# A nanobody against a META domain-containing protein

The surface covered by this nanobody joined a short helix, carrying a tyrosine, to strands bearing methionine, leucine and arginine. It belonged to a META domain-containing protein from Acetobacteraceae.

Target sequence: MRRWLLAGLVLSATGCATQASYQRHVDGFIGQDATRLYLGWGAPMRMAPLPGGGLAVSFLSNVLASPGFGWRGCETTFILDQDGIVRLASFHGNNCLL

Starting nanobody: QVQLQESGGGLVQAGGSLRLSCAVSGSISDIYVLDWYRQAPGKQRELVASLWINGIRLYADSVKGRFTITRDNAKNTVYLQMNSLKPEDTAVYYCHAFAPASPDSDLLESYWGQGTQVTVSS

Structure prediction before any mutation:
């Protein structure tokens, strides 16, 4: 579980600045508690308890579905430890923008 | 699929205490987030307290130290103990939950109770 979350992101040249900016933004939550996530990100899309009492929490954002563009969106996942502190942040999607 | 029903609201004098209850249909242990929200007339609905499946508890700054969220799994009930009540705590209080739509889904759905009125007189 940890290893695939850390296996991370392969950035293309065109997307590097945008993806790097988004990663810096979500990494800004590392060290913060679950309150910041709930108040800042709203309704979680999914949650999964982890071994050791941690929690994975995912949020869906920047959803756009229109003719001619197809589906676009961003899923951001935070890993919380047993004390509710964010330890990792990752994302996937084709519309991960600030 | 999840049904929530609040009780325990009423009229109380400033400085008093009140305990709200929220009865949960189905198994409360399958609920990932249990919340209390409130909405005063003319104001937006706001989060008051939250209890997460891993034991994390969250409180709005305006109620920290005065309100406590707890759950009783045997009774399938979540509680909001409200102490040192102030007139500004007057609102309709709502029980809310995030839970999977089905046992096979990791996608969460939102469920709301009907609300219970709390009135704090000065």
């Amino acid at each position: 579980m940890r290893r695939w979350l850390l296996a991370g992101l392969v950035l293309s040249a065109t997307g590097c600045a945008t993806q790097a900016s988004y990663q810096r933004h979500v990494d800004g939550f590392i060290g913060q508690d679950a309150t910041r996530l709930y108040l800042g990100w709203g309704a979680p899309m999914r949650m999964a308890p982890l071994p050791g009492g941690g929690l994975a929490v995912s949020f869906l954002s920047n959803v756009l579905a229109s003719p001619g563009f197809g589906w676009r969106g961003c899923e951001t996942t935070f890993i919380l430890d047993q004390d509710g502190i964010v330890r990792l942040a990752s994302f996937h999607g084709n519309n991960c923008l600030l | 699929q999840v049904q929530l029903q609040e009780s325990g609201g009423g009229l109380v004098q400033a400085g008093g205490s009140l305990r709200l209850s929220c009865a949960v249909s189905g198994s409360i242990s399958d609920i990932y987030v249990l919340d209390w929200y409130r909405q005063a007339p003319g104001k937006q609905r706001e989060l008051v307290a939250s209890l997460w499946i891993n034991g994390i508890r969250l409180y709005a700054d305006s109620v920290k130290g005065r309100f406590t969220i707890t759950r009783d799994n045997a009774k399938n009930t979540v509680y909001l103990q409200m102490n040192s009540l102030k007139p500004e705590d007057t609102a309709v209080y709502y029980c809310h939950a995030f839970a999977p739509a089905s046992p096979d889904s990791d996608l969460l759905e939102s469920y709301w109770g009907q609300g219970t009125q709390v009135t704090v007189s000065s």

Structures and binding changes alike came from computation, not laboratory measurement. Numbering runs sequentially along each chain and follows no antibody scheme. Each candidate carried edits to the parent, the best binder up to that point.

At the start, target Y38 was surrounded by binder D35, Y37, L47, S50, W52, L58 and F98. The binder's third hypervariable loop, CDR3, ran along target P44 to M47.

## The helix face and the strand edge

The first candidate, L to I at position 58 with D to R at position 106, was a large predicted setback. Binder L58 had rested against target A34, T35 and Y38, while D106 formed a salt bridge with target R46. No reliable complex emerged. An arginine facing an arginine may have been repelled, though either edit could have been responsible.

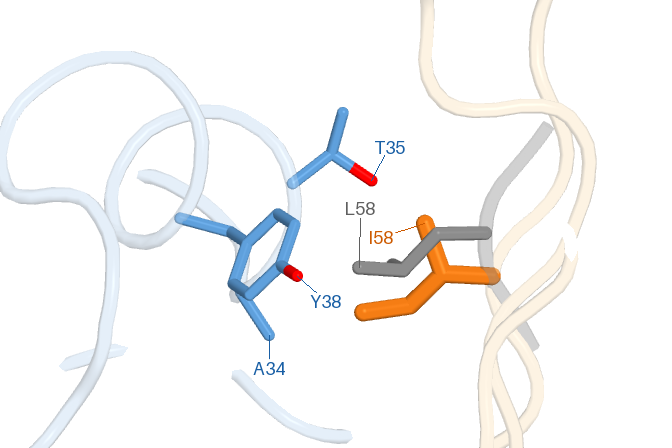
L to I at position 58 beside target A34, T35 and Y38, with the old side chain gray, the new orange and target residues blue. Dashes in these pictures mark polar contacts in a single prediction; the discussion ignores those that don't recur across predictions.

Grafting L to W at position 107 and L to G at position 108 onto the parent greatly loosened its modelled grip. Binder L107 had touched target M45, while L108 lay along target P44 to M47 and made a backbone hydrogen bond with M45. The candidate could not be placed with confidence, perhaps because glycine removed packing and freed the backbone.

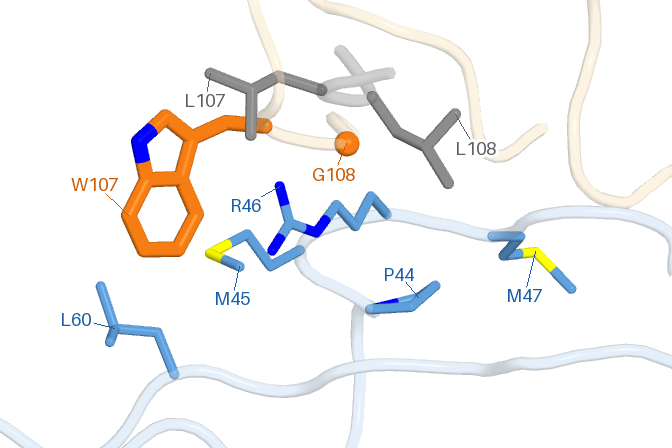
L to W at position 107 and L to G at position 108, beside target P44 to M47.

The candidate with L to K at position 58 and F to E at position 98 was expected to bind far more weakly than the parent. Both original residues had touched target Y38, with binder F98 also covering target A43 and P44. The new contacts were uncertain, but burying charges there was probably costly.

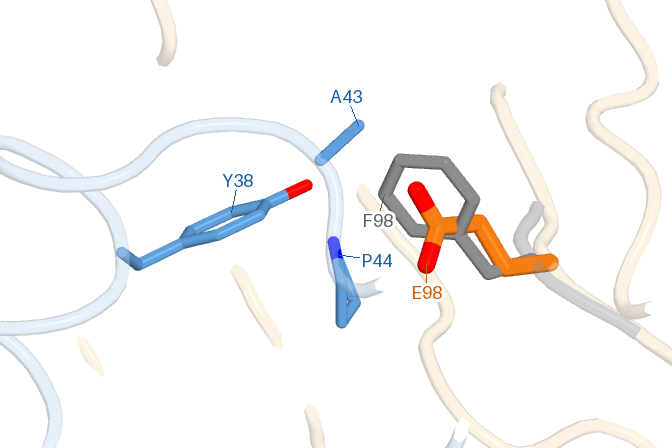
F to E at position 98, laid onto the parent's pose beside target Y38, A43 and P44.

With Y to M at position 32 and L to Y at position 58, predicted binding went down sharply. Binder Y32 had leaned on target M47, and L58 on the helix. Neither replacement had a dependable position; tyrosine may have been too bulky for the leucine's place.

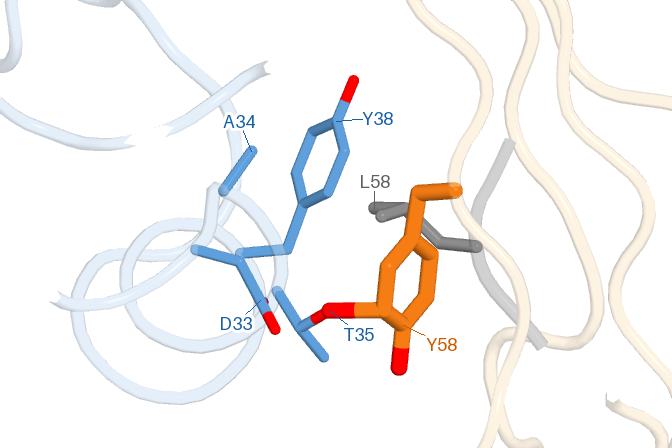
L to Y at position 58, beside target A34, T35 and Y38.

## CDR2 and the neighbouring loops

Against the parent, the candidate with I to L at position 56 and D to P at position 106 was predicted to bind more weakly. Binder I56 had touched target G84. The new arrangement was unresolved, but proline could not have preserved the salt bridge to target R46.

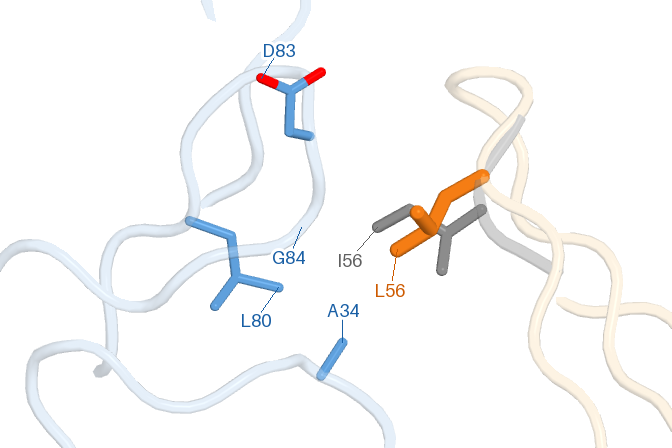
I to L at position 56, beside target A34, L80, D83 and G84.

Changing Y to V at position 32 and L to I at position 108 made the nanobody a much worse predicted binder. Both old side chains had met target M47, and no clear pose remained. Valine and isoleucine branch close to the backbone, which may have hindered that packing.

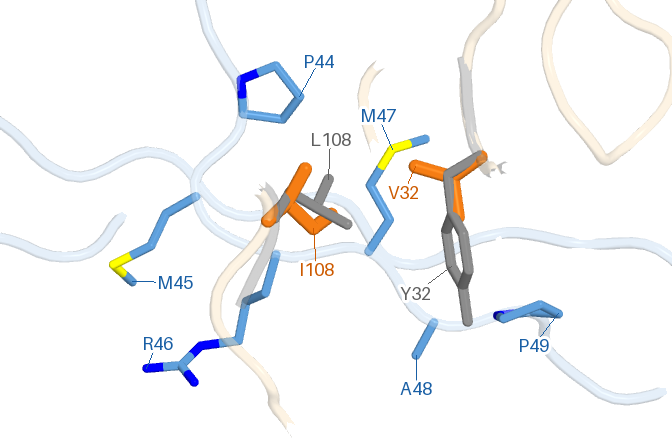
Y to V at position 32 and L to I at position 108, laid onto the parent's pose beside target P44 to P49.

S to I at position 50 with W to V at position 52 amounted to a large computed setback. Binder S50 had adjoined target Y38, while W52 spanned target A34, Y38, M47, L55 and L80. The candidate's placement was uncertain. Valine presumably could not bridge helix and strands as the broad indole had, and isoleucine may have crowded the tyrosine.

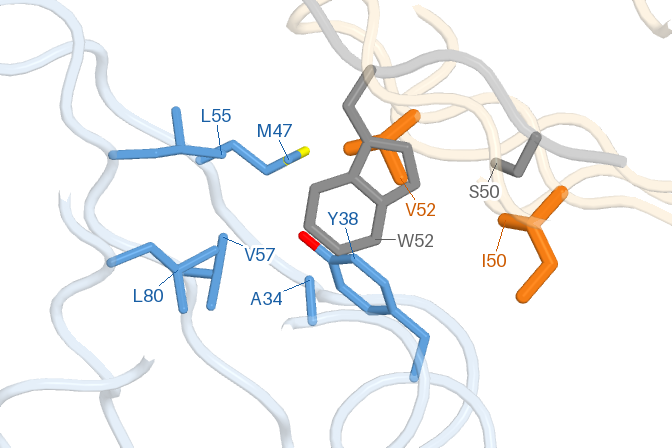
S to I at position 50 and W to V at position 52, beside target A34, Y38, M47 and L55.

## CDR3 and the rim of the helix

Introducing F to M at position 98 and L to I at position 107 improved the parent's predicted grip. Binder M98 kept target A43 and P44 but gave up Y38, and I107 lay against target R46 instead of M45. Flexible methionine or the shifted packing may have seated the loop better. Both edits were carried forward.

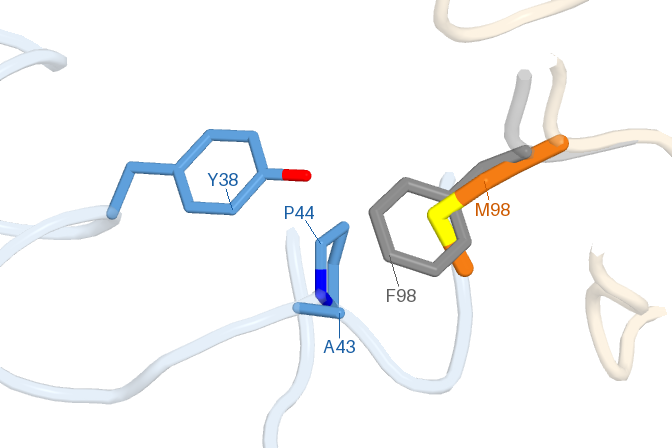
F to M at position 98, beside target Y38, A43 and P44.

The candidate with L to M at position 58 and L to E at position 108 was expected to show far weaker binding than this new parent. The leucines had covered the target's helix and its M45 to M47 stretch, respectively. No trustworthy pose followed, and glutamate probably suited the flanking methionines poorly despite the nearby target R46.

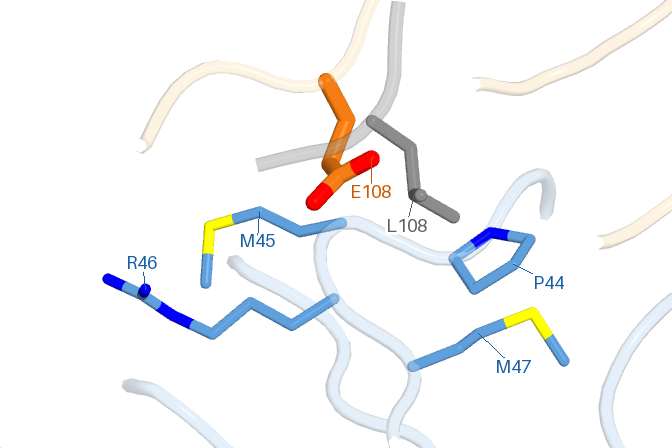
L to E at position 108, laid onto the parent's pose beside target P44 to M47.

After S to L at position 50 and L to N at position 58, computed binding fell steeply. Both old residues had bordered target Y38, and their successors could not be located reliably. Added bulk at one site or lost nonpolar surface at the other could have disturbed that enclosure.

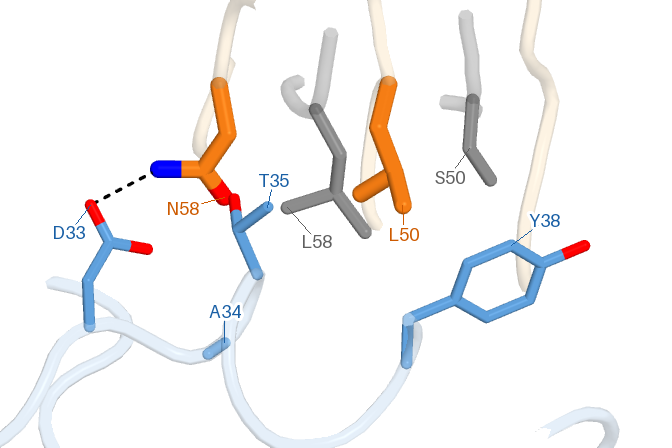
S to L at position 50 and L to N at position 58, beside target A34, T35 and Y38.

Compared with the parent, the candidate with V to P at position 33 and L to I at position 58 bound far more weakly in the prediction. Binder V33 had touched target Y38 and M47; the new contacts were indeterminate. Proline may have distorted CDR1, although this second loss involving I58 also suggested that the helix preferred leucine's shape.

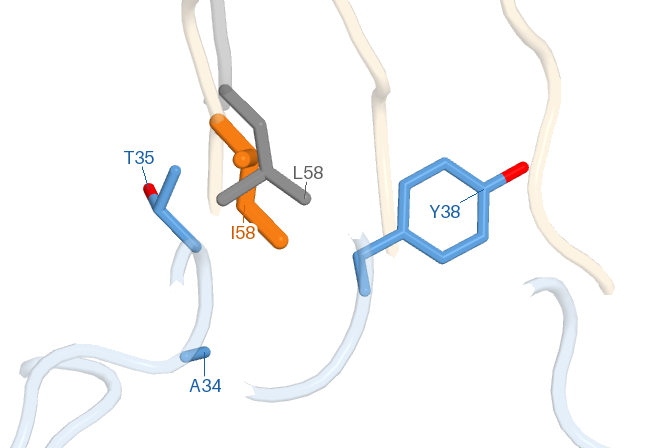
L to I at position 58, beside target A34, T35 and Y38.

## The strand surface and its borders

Changing Y to H at position 32 and N to L at position 54 made the nanobody a better predicted binder. H32 kept target M47 but released P49. Binder N54 had only grazed target G53 and L55, whereas L54 rested on target G54. Binder I53 gained target M47 and L55, while I56 lost target A34. Fuller nonpolar coverage of the strands may explain the gain, and both edits were kept.

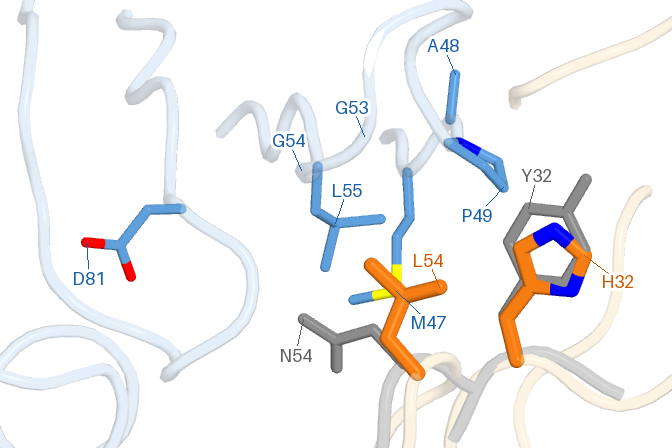
Y to H at position 32 and N to L at position 54, beside target M47, P49, G54 and L55.

I to A at position 56 with L to V at position 58 was a major predicted setback. The old side chains had reached target G84 and the helix, respectively. The shorter replacements may have fallen short of both, though the pose was too uncertain to tell.

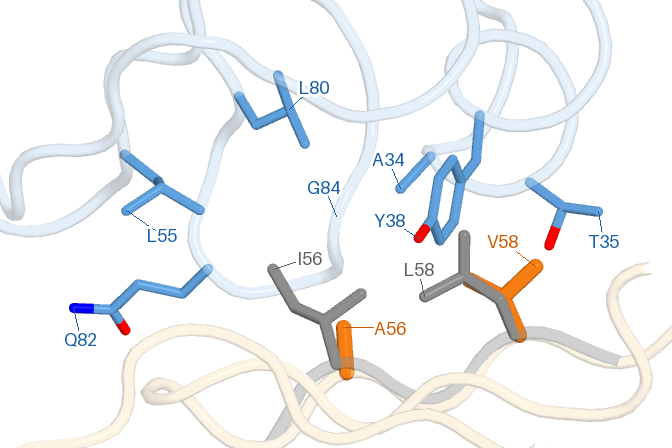
I to A at position 56 and L to V at position 58, laid onto the parent's pose beside target A34, Y38 and G84.

Adding I to Y at position 107 and L to I at position 108 severely loosened the parent's modelled grip. Both old residues had lain against target R46, and no convincing complex remained. I108 had now featured in two losses, suggesting that hydrophobicity alone was insufficient there.

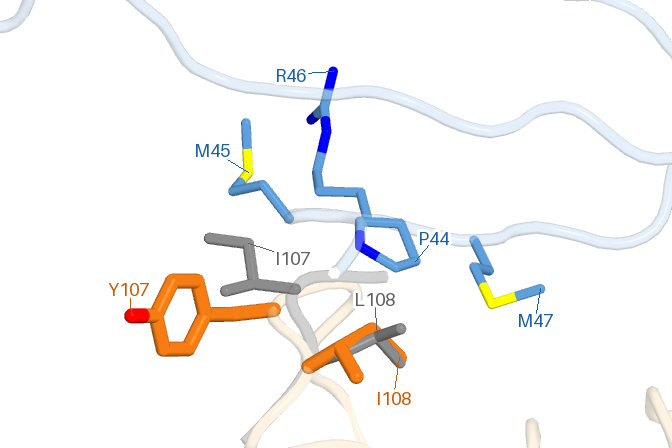
I to Y at position 107 and L to I at position 108, beside target P44 to M47.

The candidate with D to Q at position 35 and L to E at position 58 was expected to bind much more weakly than the parent. Binder D35 had hydrogen-bonded to target Y38, which L58 also touched. The new geometry was unresolved, but the longer glutamine may have misplaced that bond while glutamate brought charge onto a packing surface.

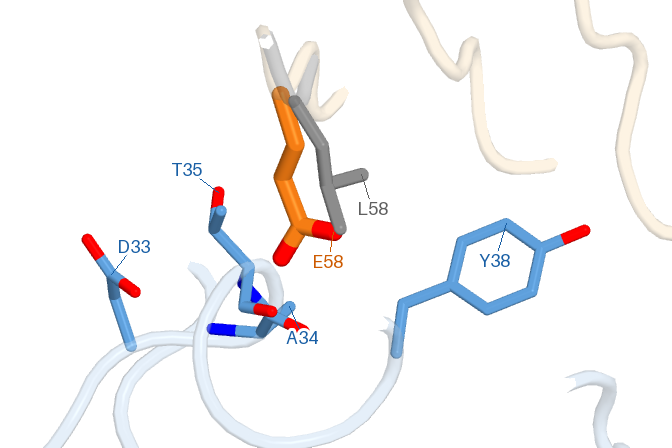
L to E at position 58, laid onto the parent's pose beside target D33, A34, T35 and Y38.

## The tip of CDR2

With I to Y at position 53 and I to V at position 107, predicted binding went down. Binder I53 had touched target M47, P49 and L55, but Y53 kept only P49. Since V107 still met target R46, lost packing at position 53 seemed the likelier cause.

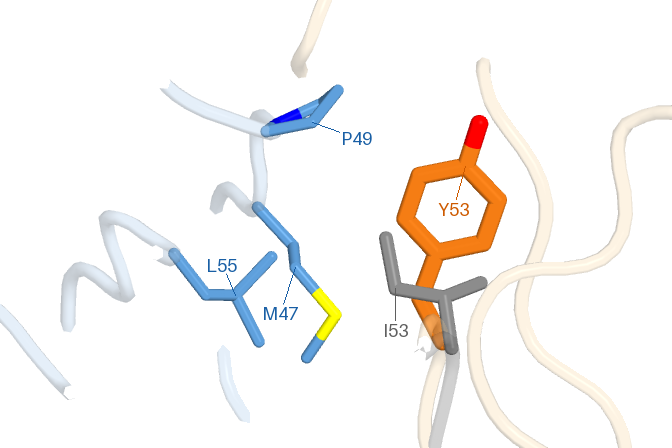
I to Y at position 53, beside target M47, P49 and L55.

Set against the parent, the candidate with I to R at position 56 and I to L at position 107 had far weaker computed binding. The isoleucines had touched target G84 and R46, respectively, and the candidate found no dependable pose. L107 merely restored the starting residue, so suspicion fell more on the long, charged arginine.

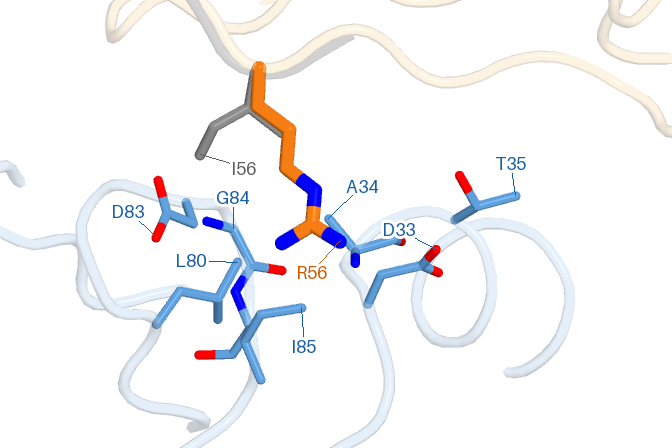
I to R at position 56, laid onto the parent's pose beside target A34, L80, D83 and G84.

Changing H to Y at position 32 and I to S at position 53 made predicted binding much worse. Binder Y32 reached target P49 and L55 as well as M47, but S53 only brushed target L55. The tyrosine's wider reach apparently could not replace the isoleucine's packing.

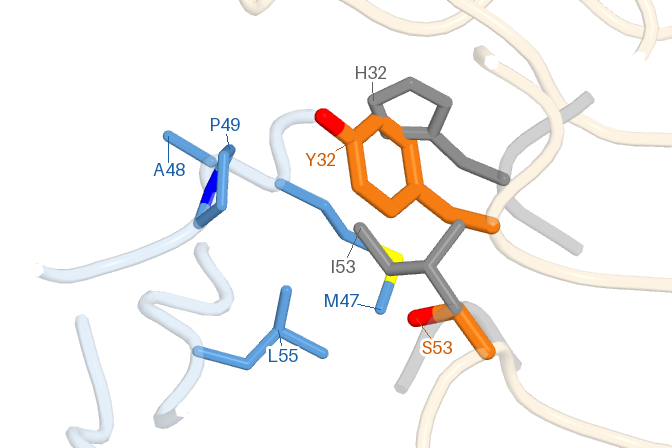
H to Y at position 32 and I to S at position 53, beside target M47, P49 and L55.

L to V at position 54 with I to L at position 56 was a predicted improvement, and both edits were kept. Binder V54 met target P49 and L55 instead of G54, while L56 retained target G84. Elsewhere, binder L47 gained target L39, I107 gained target M45, and D61 formed a salt bridge with target R36; D106 lost a backbone hydrogen bond to target M47. The benefit may therefore have come from resettling across the interface.

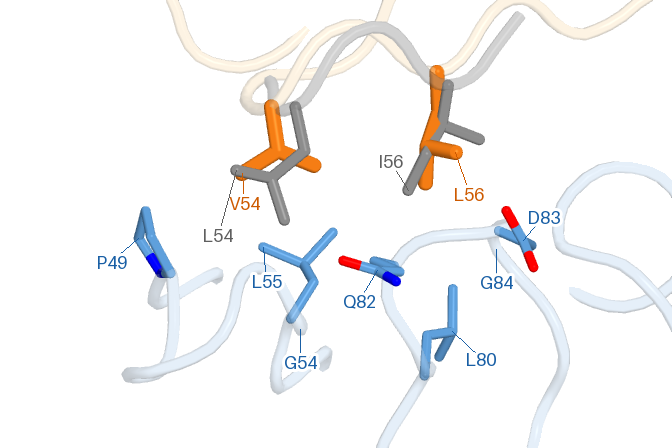
L to V at position 54 and I to L at position 56, beside target P49, G54, L55 and G84.

## The whole interface

That candidate was the best overall, with a confidently modelled interface and far better predicted binding than the start. It carried H32, V54, L56, M98 and I107.

Final nanobody: QVQLQESGGGLVQAGGSLRLSCAVSGSISDIHVLDWYRQAPGKQRELVASLWIVGLRLYADSVKGRFTITRDNAKNTVYLQMNSLKPEDTAVYYCHAMAPASPDSDILESYWGQGTQVTVSS

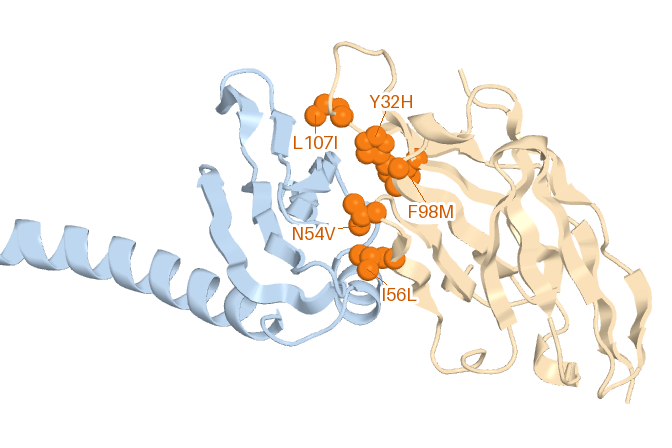
The final complex, with the target pale blue, the binder pale orange and side chains that differ from the start as orange spheres.

Because edits came in pairs, individual preferences remained inferences. Around target Y38, the predictions favored a hydrogen-bonding D35, a small S50, a broad aromatic W52 and leucine at binder position 58. Along target A43 to M47, they favored nonpolar M98, I107 and L108 on the binder, with acidic D106 facing target R46. The patch formed by target M47, P49 and L55 suited binder H32 and the branched aliphatic I53 and V54, while binder L56 covered target G84.

They disfavored placing charges at packing positions, shrinking binder W52 or I53, and removing the acid at position 106. Every candidate that replaced binder L58 or L108 fared far worse in the predictions, even when the substitute was isoleucine.